# A minibinder against the ribonuclease VapC

The target is the bacterial ribonuclease VapC: MKGSRKDRRKGKMKKVLDAHALMAYFEREPAYEKVKELLSSAAEKDNNLLMTSVNYGEVYYSVLREFGQTKAEDIDRIIDTFPIDIIEVDKNLAREAAKFKATKKMSYADCMAAALAKLHKAEVITGDKEFKEVEKEIKICWV

The starting design is an 89-residue minibinder: MSKTEKKILKLFKYIFGKDALAYFRIFMGYFRRLKKKYDDEQVKKKMKIQTFATINIYIFFTGDKELEEKKEELKEIADKLIDELVDDN

In silico complex, binder last:
Amino acid sequence: MKGSRKDRRKGKMKKVLDAHALMAYFEREPAYEKVKELLSSAAEKDNNLLMTSVNYGEVYYSVLREFGQTKAEDIDRIIDTFPIDIIEVDKNLAREAAKFKATKKMSYADCMAAALAKLHKAEVITGDKEFKEVEKEIKICWV
Amino acid sequence: MSKTEKKILKLFKYIFGKDALAYFRIFMGYFRRLKKKYDDEQVKKKMKIQTFATINIYIFFTGDKELEEKKEELKEIADKLIDELVDDN
Repeated sequence: MKGSRKDRRKGKMKKVLDAHALMAYFEREPAYEKVKELLSSAAEKDNNLLMTSVNYGEVYYSVLREFGQTKAEDIDRIIDTFPIDIIEVDKNLAREAAKFKATKKMSYADCMAAALAKLHKAEVITGDKEFKEVEKEIKICWV
Repeated sequence: MSKTEKKILKLFKYIFGKDALAYFRIFMGYFRRLKKKYDDEQVKKKMKIQTFATINIYIFFTGDKELEEKKEELKEIADKLIDELVDDN
């Protein structure tokens, strides 16, 4: 019974996208192809990826700082087309991220992605090697 | 695939090349989500704005000068196909 439920749920497992991976998609860095396929698959299967509002903010400020207001607004519009649910940071998520931050050499923003993945029993899509700090606890989809 | 969807994919093959199918799937996914929330006129408006933003960002990061020169023509073609897609659904 429990094994059968886990197997059925495996097909609907959520994936958490970090800012590094999404920037690689926009800037056409080496991870572009894999992130493209993950976005395409999520859209086709109607199974949205997850991203914290903090990690979304990292994408926005990175684009704003590097490419200016017009590009940031364009990218913001494009993200709205993506099969990505932006998850607000509540107290519970912040606490789980703080637990990672207290013991891991990771930015608090990276800890937010790891915490979201933990709470959803999901994997993190990332090319950021800082996520090796949590690899024994959180499944990583390396891009 | 409908006749209109085939036309849109053909346009996407011209713009995005080998990546056309991925962009098309994201586009259609967004269309389906909008149809659940908005009337036809709002769907048309949102689809046109978001599609042109996608084309602009694609051209910017790829540096494709040929597409940059044709950008307004491509917008007009995309806008007409979006109208057709929404009217057919």

Every structure and binding change here is a computational prediction rather than a measurement.

The binder rests on its second and third helices. Below, target residues are labelled as such, and all others are the binder's. Lys18 and Asp19, at the entrance to helix 2, meet a charged patch formed by target Arg28, Glu33 and Lys36. Further along, Ile26 lies against target Leu39 and Phe82, while Arg32 and Arg33 hydrogen-bond to the target's backbone. On helix 3, Ile57, Phe60 and Phe61 cover a largely hydrophobic surface including target Phe26, Phe67, Ile75 and Ile78.

Each round edits the best design so far, called the reference, and is compared with it.

1. Variant Tyr23Glu+Phe61Tyr is predicted to be a badly compromised binder. Glu23 keeps the hydrogen bond to target Tyr25, and Arg25 gains one to target Ser40. Tyr61 stays against target Phe26, Glu27 and Phe67 but leaves Arg28. Losing the ring at 23 or adding a hydroxyl among hydrophobic neighbours could be costly.

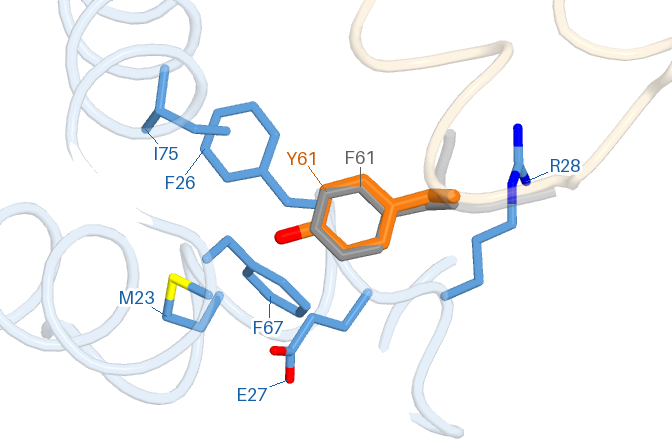
Phe61Tyr near target Phe26, Glu27, Arg28 and Phe67, with the old side chain gray, the new one orange and target residues blue. These views use one predicted model apiece and draw its polar contacts as dashes; the text goes by what most predictions agree on, which may be fewer bonds.

2. Variant Tyr30Lys+Arg33Ser+Ile57Tyr shows a large loss in predicted affinity. Lys30 adds a hydrogen bond to the backbone of target Asp80, but short Ser33 gives up those to target Thr81 and Phe82. Tyr57 trades target Asp74 for Phe26, and Gln50 releases target Arg77, suggesting that the bulkier ring displaces helix 3.

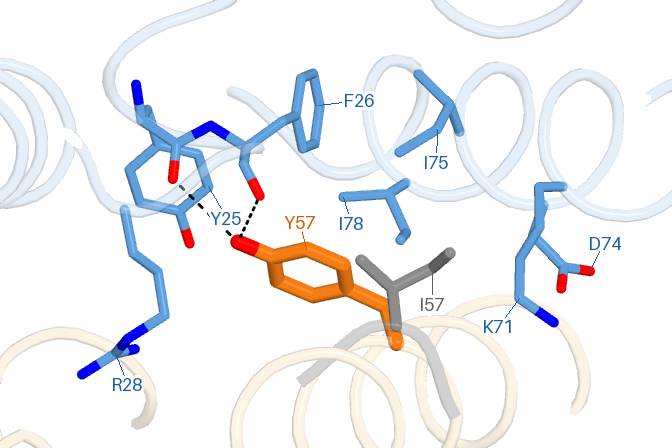
Ile57Tyr near target Phe26, Asp74, Ile75 and Ile78.

3. If Ile26Tyr+Thr62Glu is applied, binding is expected to go down. Tyr26 leaves target Leu39 and spreads over target Ala43, Thr81, Phe82 and Pro83. On helix 3, Glu62 adds a salt bridge to its contact with target Arg28, but Asp19 loses its own, so the new pairing may merely replace the old.

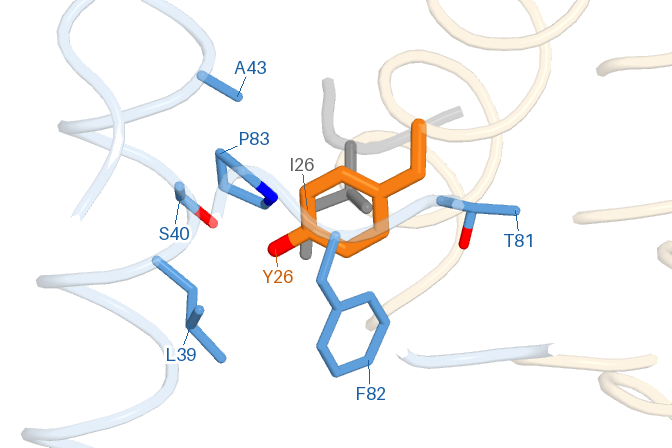
Ile26Tyr near target Leu39, Ala43, Phe82 and Pro83.

4. As modelled, Ile26Met+Arg32Val appears to disfavor binding strongly. Met26 retains target Leu39 and Phe82 and reaches target Ala43, whose backbone loses its hydrogen bond from position 32. Ala53 also leaves target Asp74 and Arg77. Valine's lack of a side-chain donor and methionine's flexibility are both plausible costs.

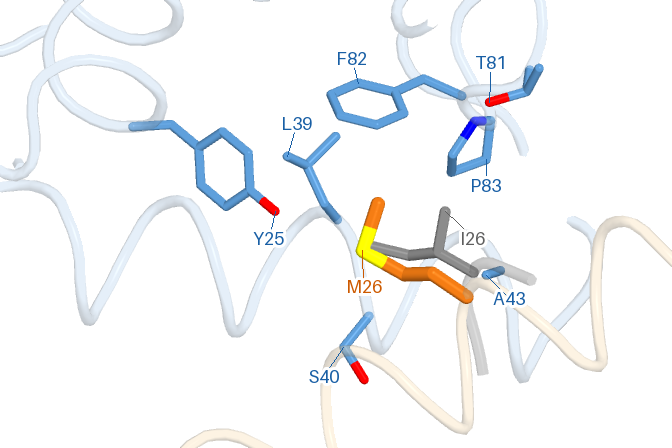
Ile26Met near target Leu39, Ala43 and Phe82.

5. Variant Lys18Arg+Tyr58Asp behaves as a much weaker binder in the prediction. Arg18 preserves the loop's salt bridge to target Glu33. On helix 3, where Tyr58 only grazes target Arg28, Asp58 forms a salt bridge with it. Asp19 again loses that partner, hinting at competition between the acids.

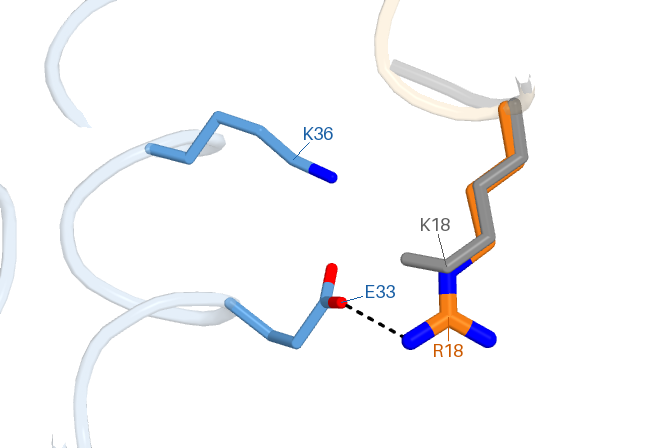
Lys18Arg near target Glu33 and Lys36.

6. Variant Lys18Glu+Tyr58Gln shows a steep drop in computed affinity. Reversing the charge at 18 removes the salt bridge to target Glu33, which would tend to repel glutamate. Gln58 hydrogen-bonds to target Arg28 while Asp19 loses its bridge there, so even a neutral partner may draw that arginine away.

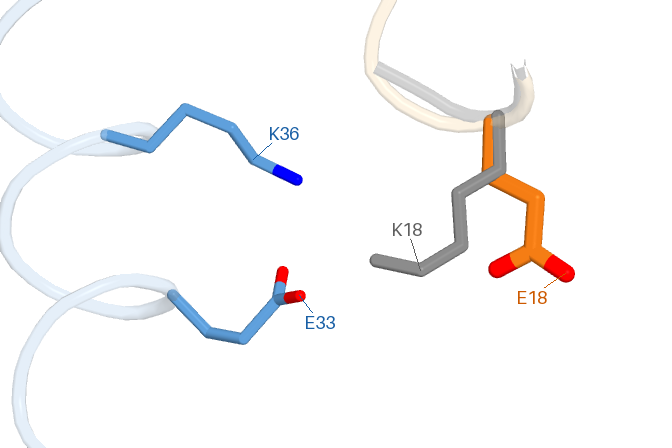
Lys18Glu near target Glu33 and Lys36.

7. With Arg25Asn+Ala53Ser applied, binding is expected to go up, and this variant becomes the reference. Position 25 exchanges a salt bridge to target Glu44 for a hydrogen bond to target Ser40. Ser53 adds a hydrogen bond to target Asp74 and shifts its packing from target Arg77 to Ile78. Short polar groups seem to suit these spots, though neither edit can be credited alone.

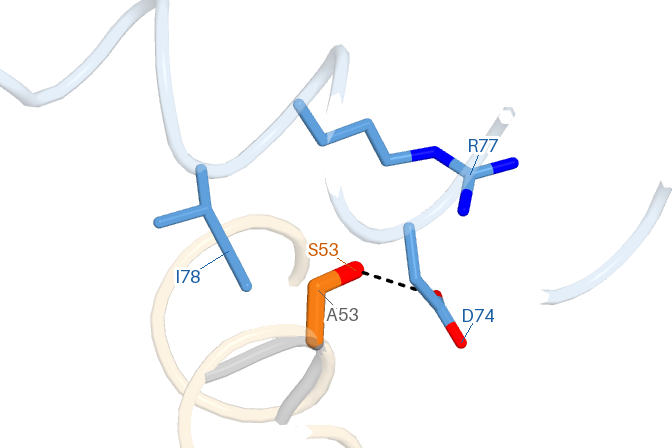
Ala53Ser near target Asp74, Arg77 and Ile78.

8. Taken together, Tyr23Trp+Arg33Gln+Asn56Tyr is predicted to disfavor binding heavily. Trp23 swaps a hydrogen bond for packing against target Tyr25, Ile78 and Phe82, and Tyr56 engages target Lys71, where asparagine only skims target Asp74. However, Gln33 drops the backbone hydrogen bonds, Ile26 leaves target Leu39 and Ser53 leaves target Asp74. The larger rings may pry the surfaces apart.

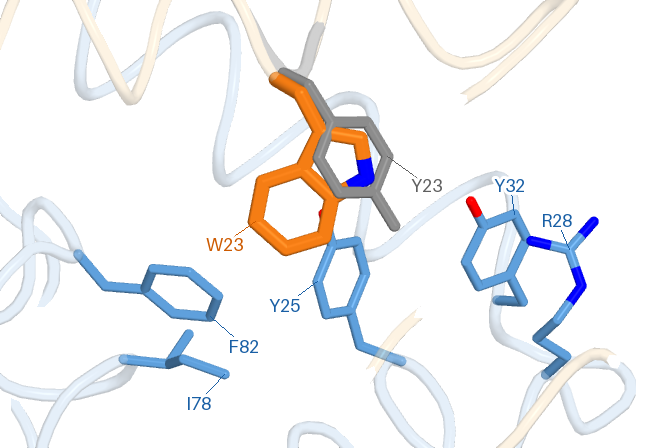
Tyr23Trp near target Tyr25, Ile78 and Phe82.

9. Variant Ala22Lys+Tyr30Phe+Lys36Leu is modelled as a severely compromised binder. It has no reliable placement, so its contacts cannot explain the result. In the reference, Tyr30 rests on target Thr81, the binder's Lys36 brushes target Asp46, and Ala22 sits against target Lys36, where another lysine might bring crowding and repulsion.

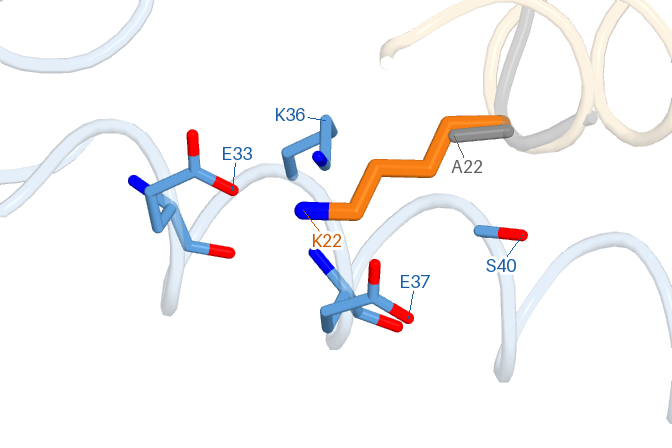
Ala22Lys laid onto the reference pose, near target Glu33, Lys36 and Ser40.

10. Variant Tyr23Phe+Ser53Gln+Thr62Asn gives a large predicted loss in affinity. Without its hydroxyl, Phe23 cannot hydrogen-bond to target Tyr25. Gln53 still bonds to target Asp74 but leans on target Arg77 instead of Ile78, and Asn62 scarcely reaches target Arg28. These seemingly conservative edits may loosen several areas at once.

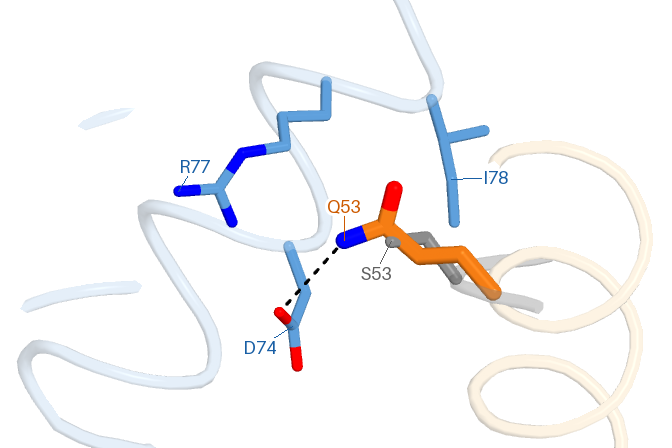
Ser53Gln near target Asp74, Arg77 and Ile78.

11. If Ala22Gln+Tyr23Asn+Tyr30Arg is applied, predicted binding falls sharply. Gln22 gains hydrogen bonds to target Tyr25, Ser40 and the backbone of target Lys36, while Asn25 loses target Ser40. Asn23 disengages, and Arg30 hardly meets target Thr81. New polar contacts apparently do not make up for the tyrosines.

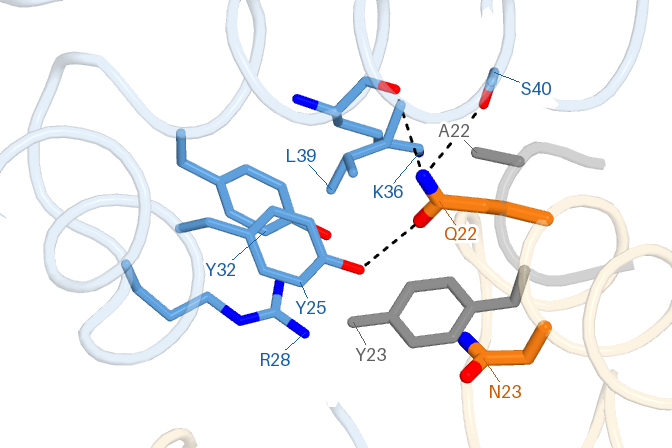
Ala22Gln+Tyr23Asn near target Tyr25, Lys36 and Ser40.

12. As a set, Ile49Glu+Gln50Gly+Phe52His appears to favor binding in the model, and these helix 3 edits join the reference. Glu49, like isoleucine, only grazes target Arg77, and position 52 remains off the interface. Gly50 gives up glutamine's hold on target Arg77 and Thr81, while Asn56 gains a hydrogen bond to target Asp74. The contacts do not clearly explain the gain; closer seating or attraction to target Arg77 may contribute.

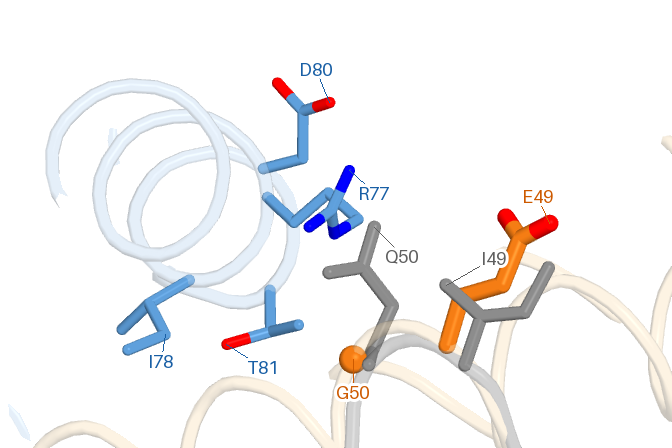
Ile49Glu+Gln50Gly near target Arg77, Ile78 and Thr81.

13. Variant Asp39Ser+Lys45Glu is predicted to bind about as well as the reference, which stays unchanged. Neither loop position 39 nor helix 3 position 45 holds the target before or after. Arg32 gains a salt bridge to target Asp46, without evident benefit.

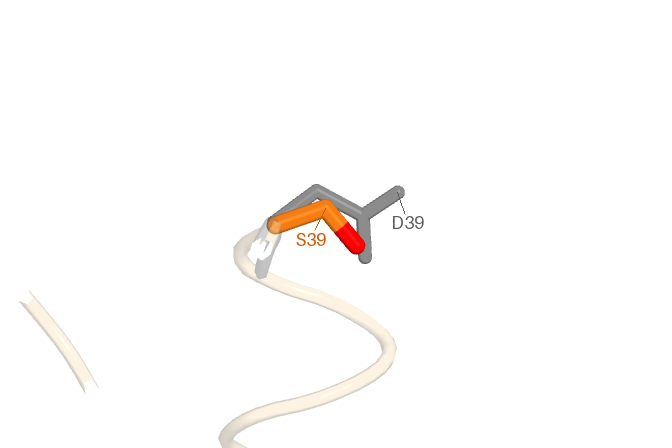
Asp39Ser, with no target residue close enough to draw.

14. Variant Tyr23Lys+Tyr58Asp+Phe61Lys shows a major loss in computed affinity, and its position on the target is uncertain. In the reference, Tyr23 hydrogen-bonds to target Tyr25 and Tyr32, Tyr58 brushes target Arg28, and Phe61 nestles against target Phe26 and Phe67. Charged side chains are probably poor substitutes beside those rings.

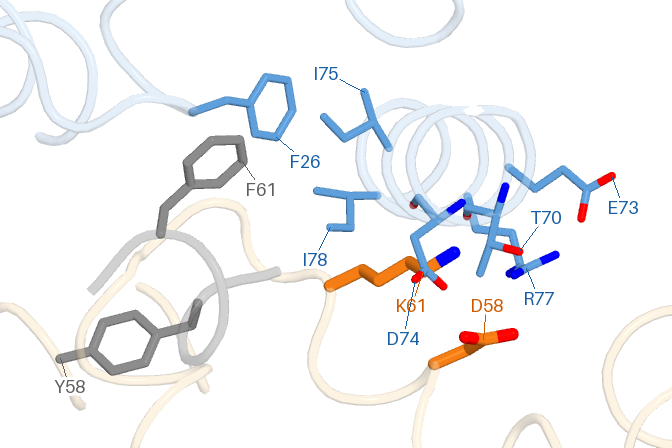
Tyr58Asp+Phe61Lys laid onto the reference pose, with target Phe26, Asp74, Ile75 and Ile78.

15. With Asp19Ser+Tyr30Pro applied, binding is expected to decline. Ser19 hydrogen-bonds to target Lys36 but forfeits the salt bridges to target Arg28 and Lys36, and Lys18 releases target Glu33. Pro30 keeps target Thr81 but not Asp80. Proline may also distort helix 2, consistent with Arg32 losing target Ala43.

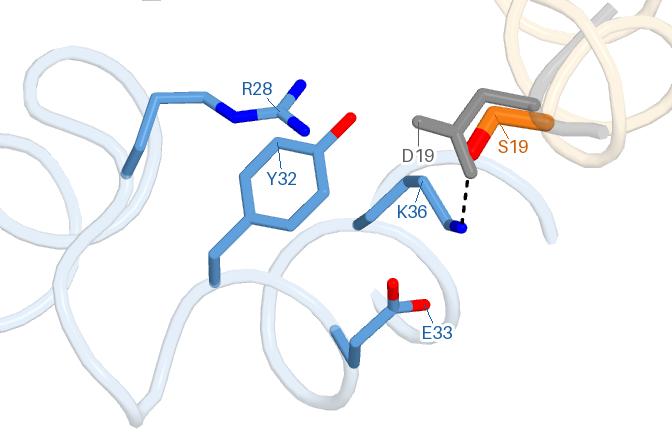
Asp19Ser near target Arg28, Tyr32 and Lys36.

16. In combination, Lys18Arg+Asp19Phe+Asn56Glu is predicted to disfavor binding. Arg18 still pairs with target Glu33. Phe19 lies against target Tyr32, Glu33 and Lys36 but cannot reproduce aspartate's salt bridges. Glu56 loses the hydrogen bond to target Asp74, which may repel it.

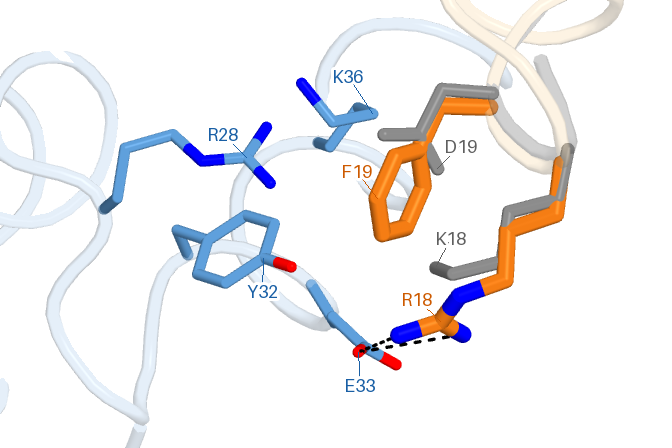
Lys18Arg+Asp19Phe near target Tyr32, Glu33 and Lys36.

17. Variant Asp19Gln+Arg33Val is modelled as a far poorer binder. No dependable pose emerges to show its contacts. The edits remove the charge that pairs with target Arg28 and Lys36 and the donor to the backbone of target Thr81 and Phe82, plausibly loosening helix 2 at widely separated points.

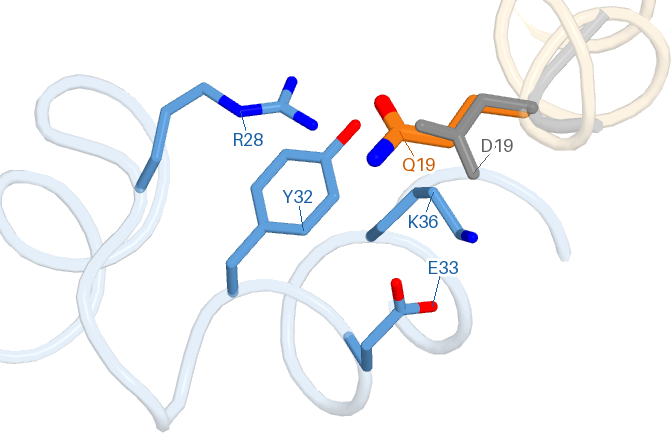
Asp19Gln laid onto the reference pose, near target Arg28, Tyr32 and Lys36.

The best design is that of round 12, which carries Arg25Asn+Ile49Glu+Gln50Gly+Phe52His+Ala53Ser and is predicted to bind far better than the start.

Its sequence is: MSKTEKKILKLFKYIFGKDALAYFNIFMGYFRRLKKKYDDEQVKKKMKEGTHSTINIYIFFTGDKELEEKKEELKEIADKLIDELVDDN

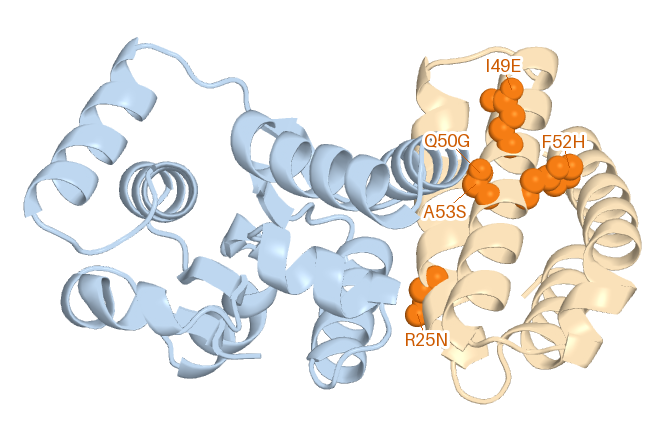
The final complex, with the target pale blue, the binder pale orange and side chains that differ from the start as orange spheres.

Against this target, the predictions favor keeping the main anchors and adjusting their surroundings, though the grouped edits make each preference an inference. Around helix 2, they favor a positive charge at 18 for target Glu33, aspartate at 19 for target Arg28 and Lys36, and a small residue at 22. Tyr23 supplies a hydroxyl for target Tyr25 and Tyr32, Ile26 and Tyr30 provide packing, and Arg32 and Arg33 reach the target's backbone. On helix 3, hydrophobic Ile57 and Phe61 carry the interface alongside the untested Phe60.

The predicted gains come with short polar side chains at 25 and 53, facing target Ser40 and Asp74, and with the combination of Glu49, Gly50 and His52, in which Asn56 also bonds to target Asp74. The predictions argue against larger rings at 23, 26, 56 or 57, charges replacing interface aromatics, shorter side chains at 32 or 33, and new partners that take target Arg28 away from Asp19.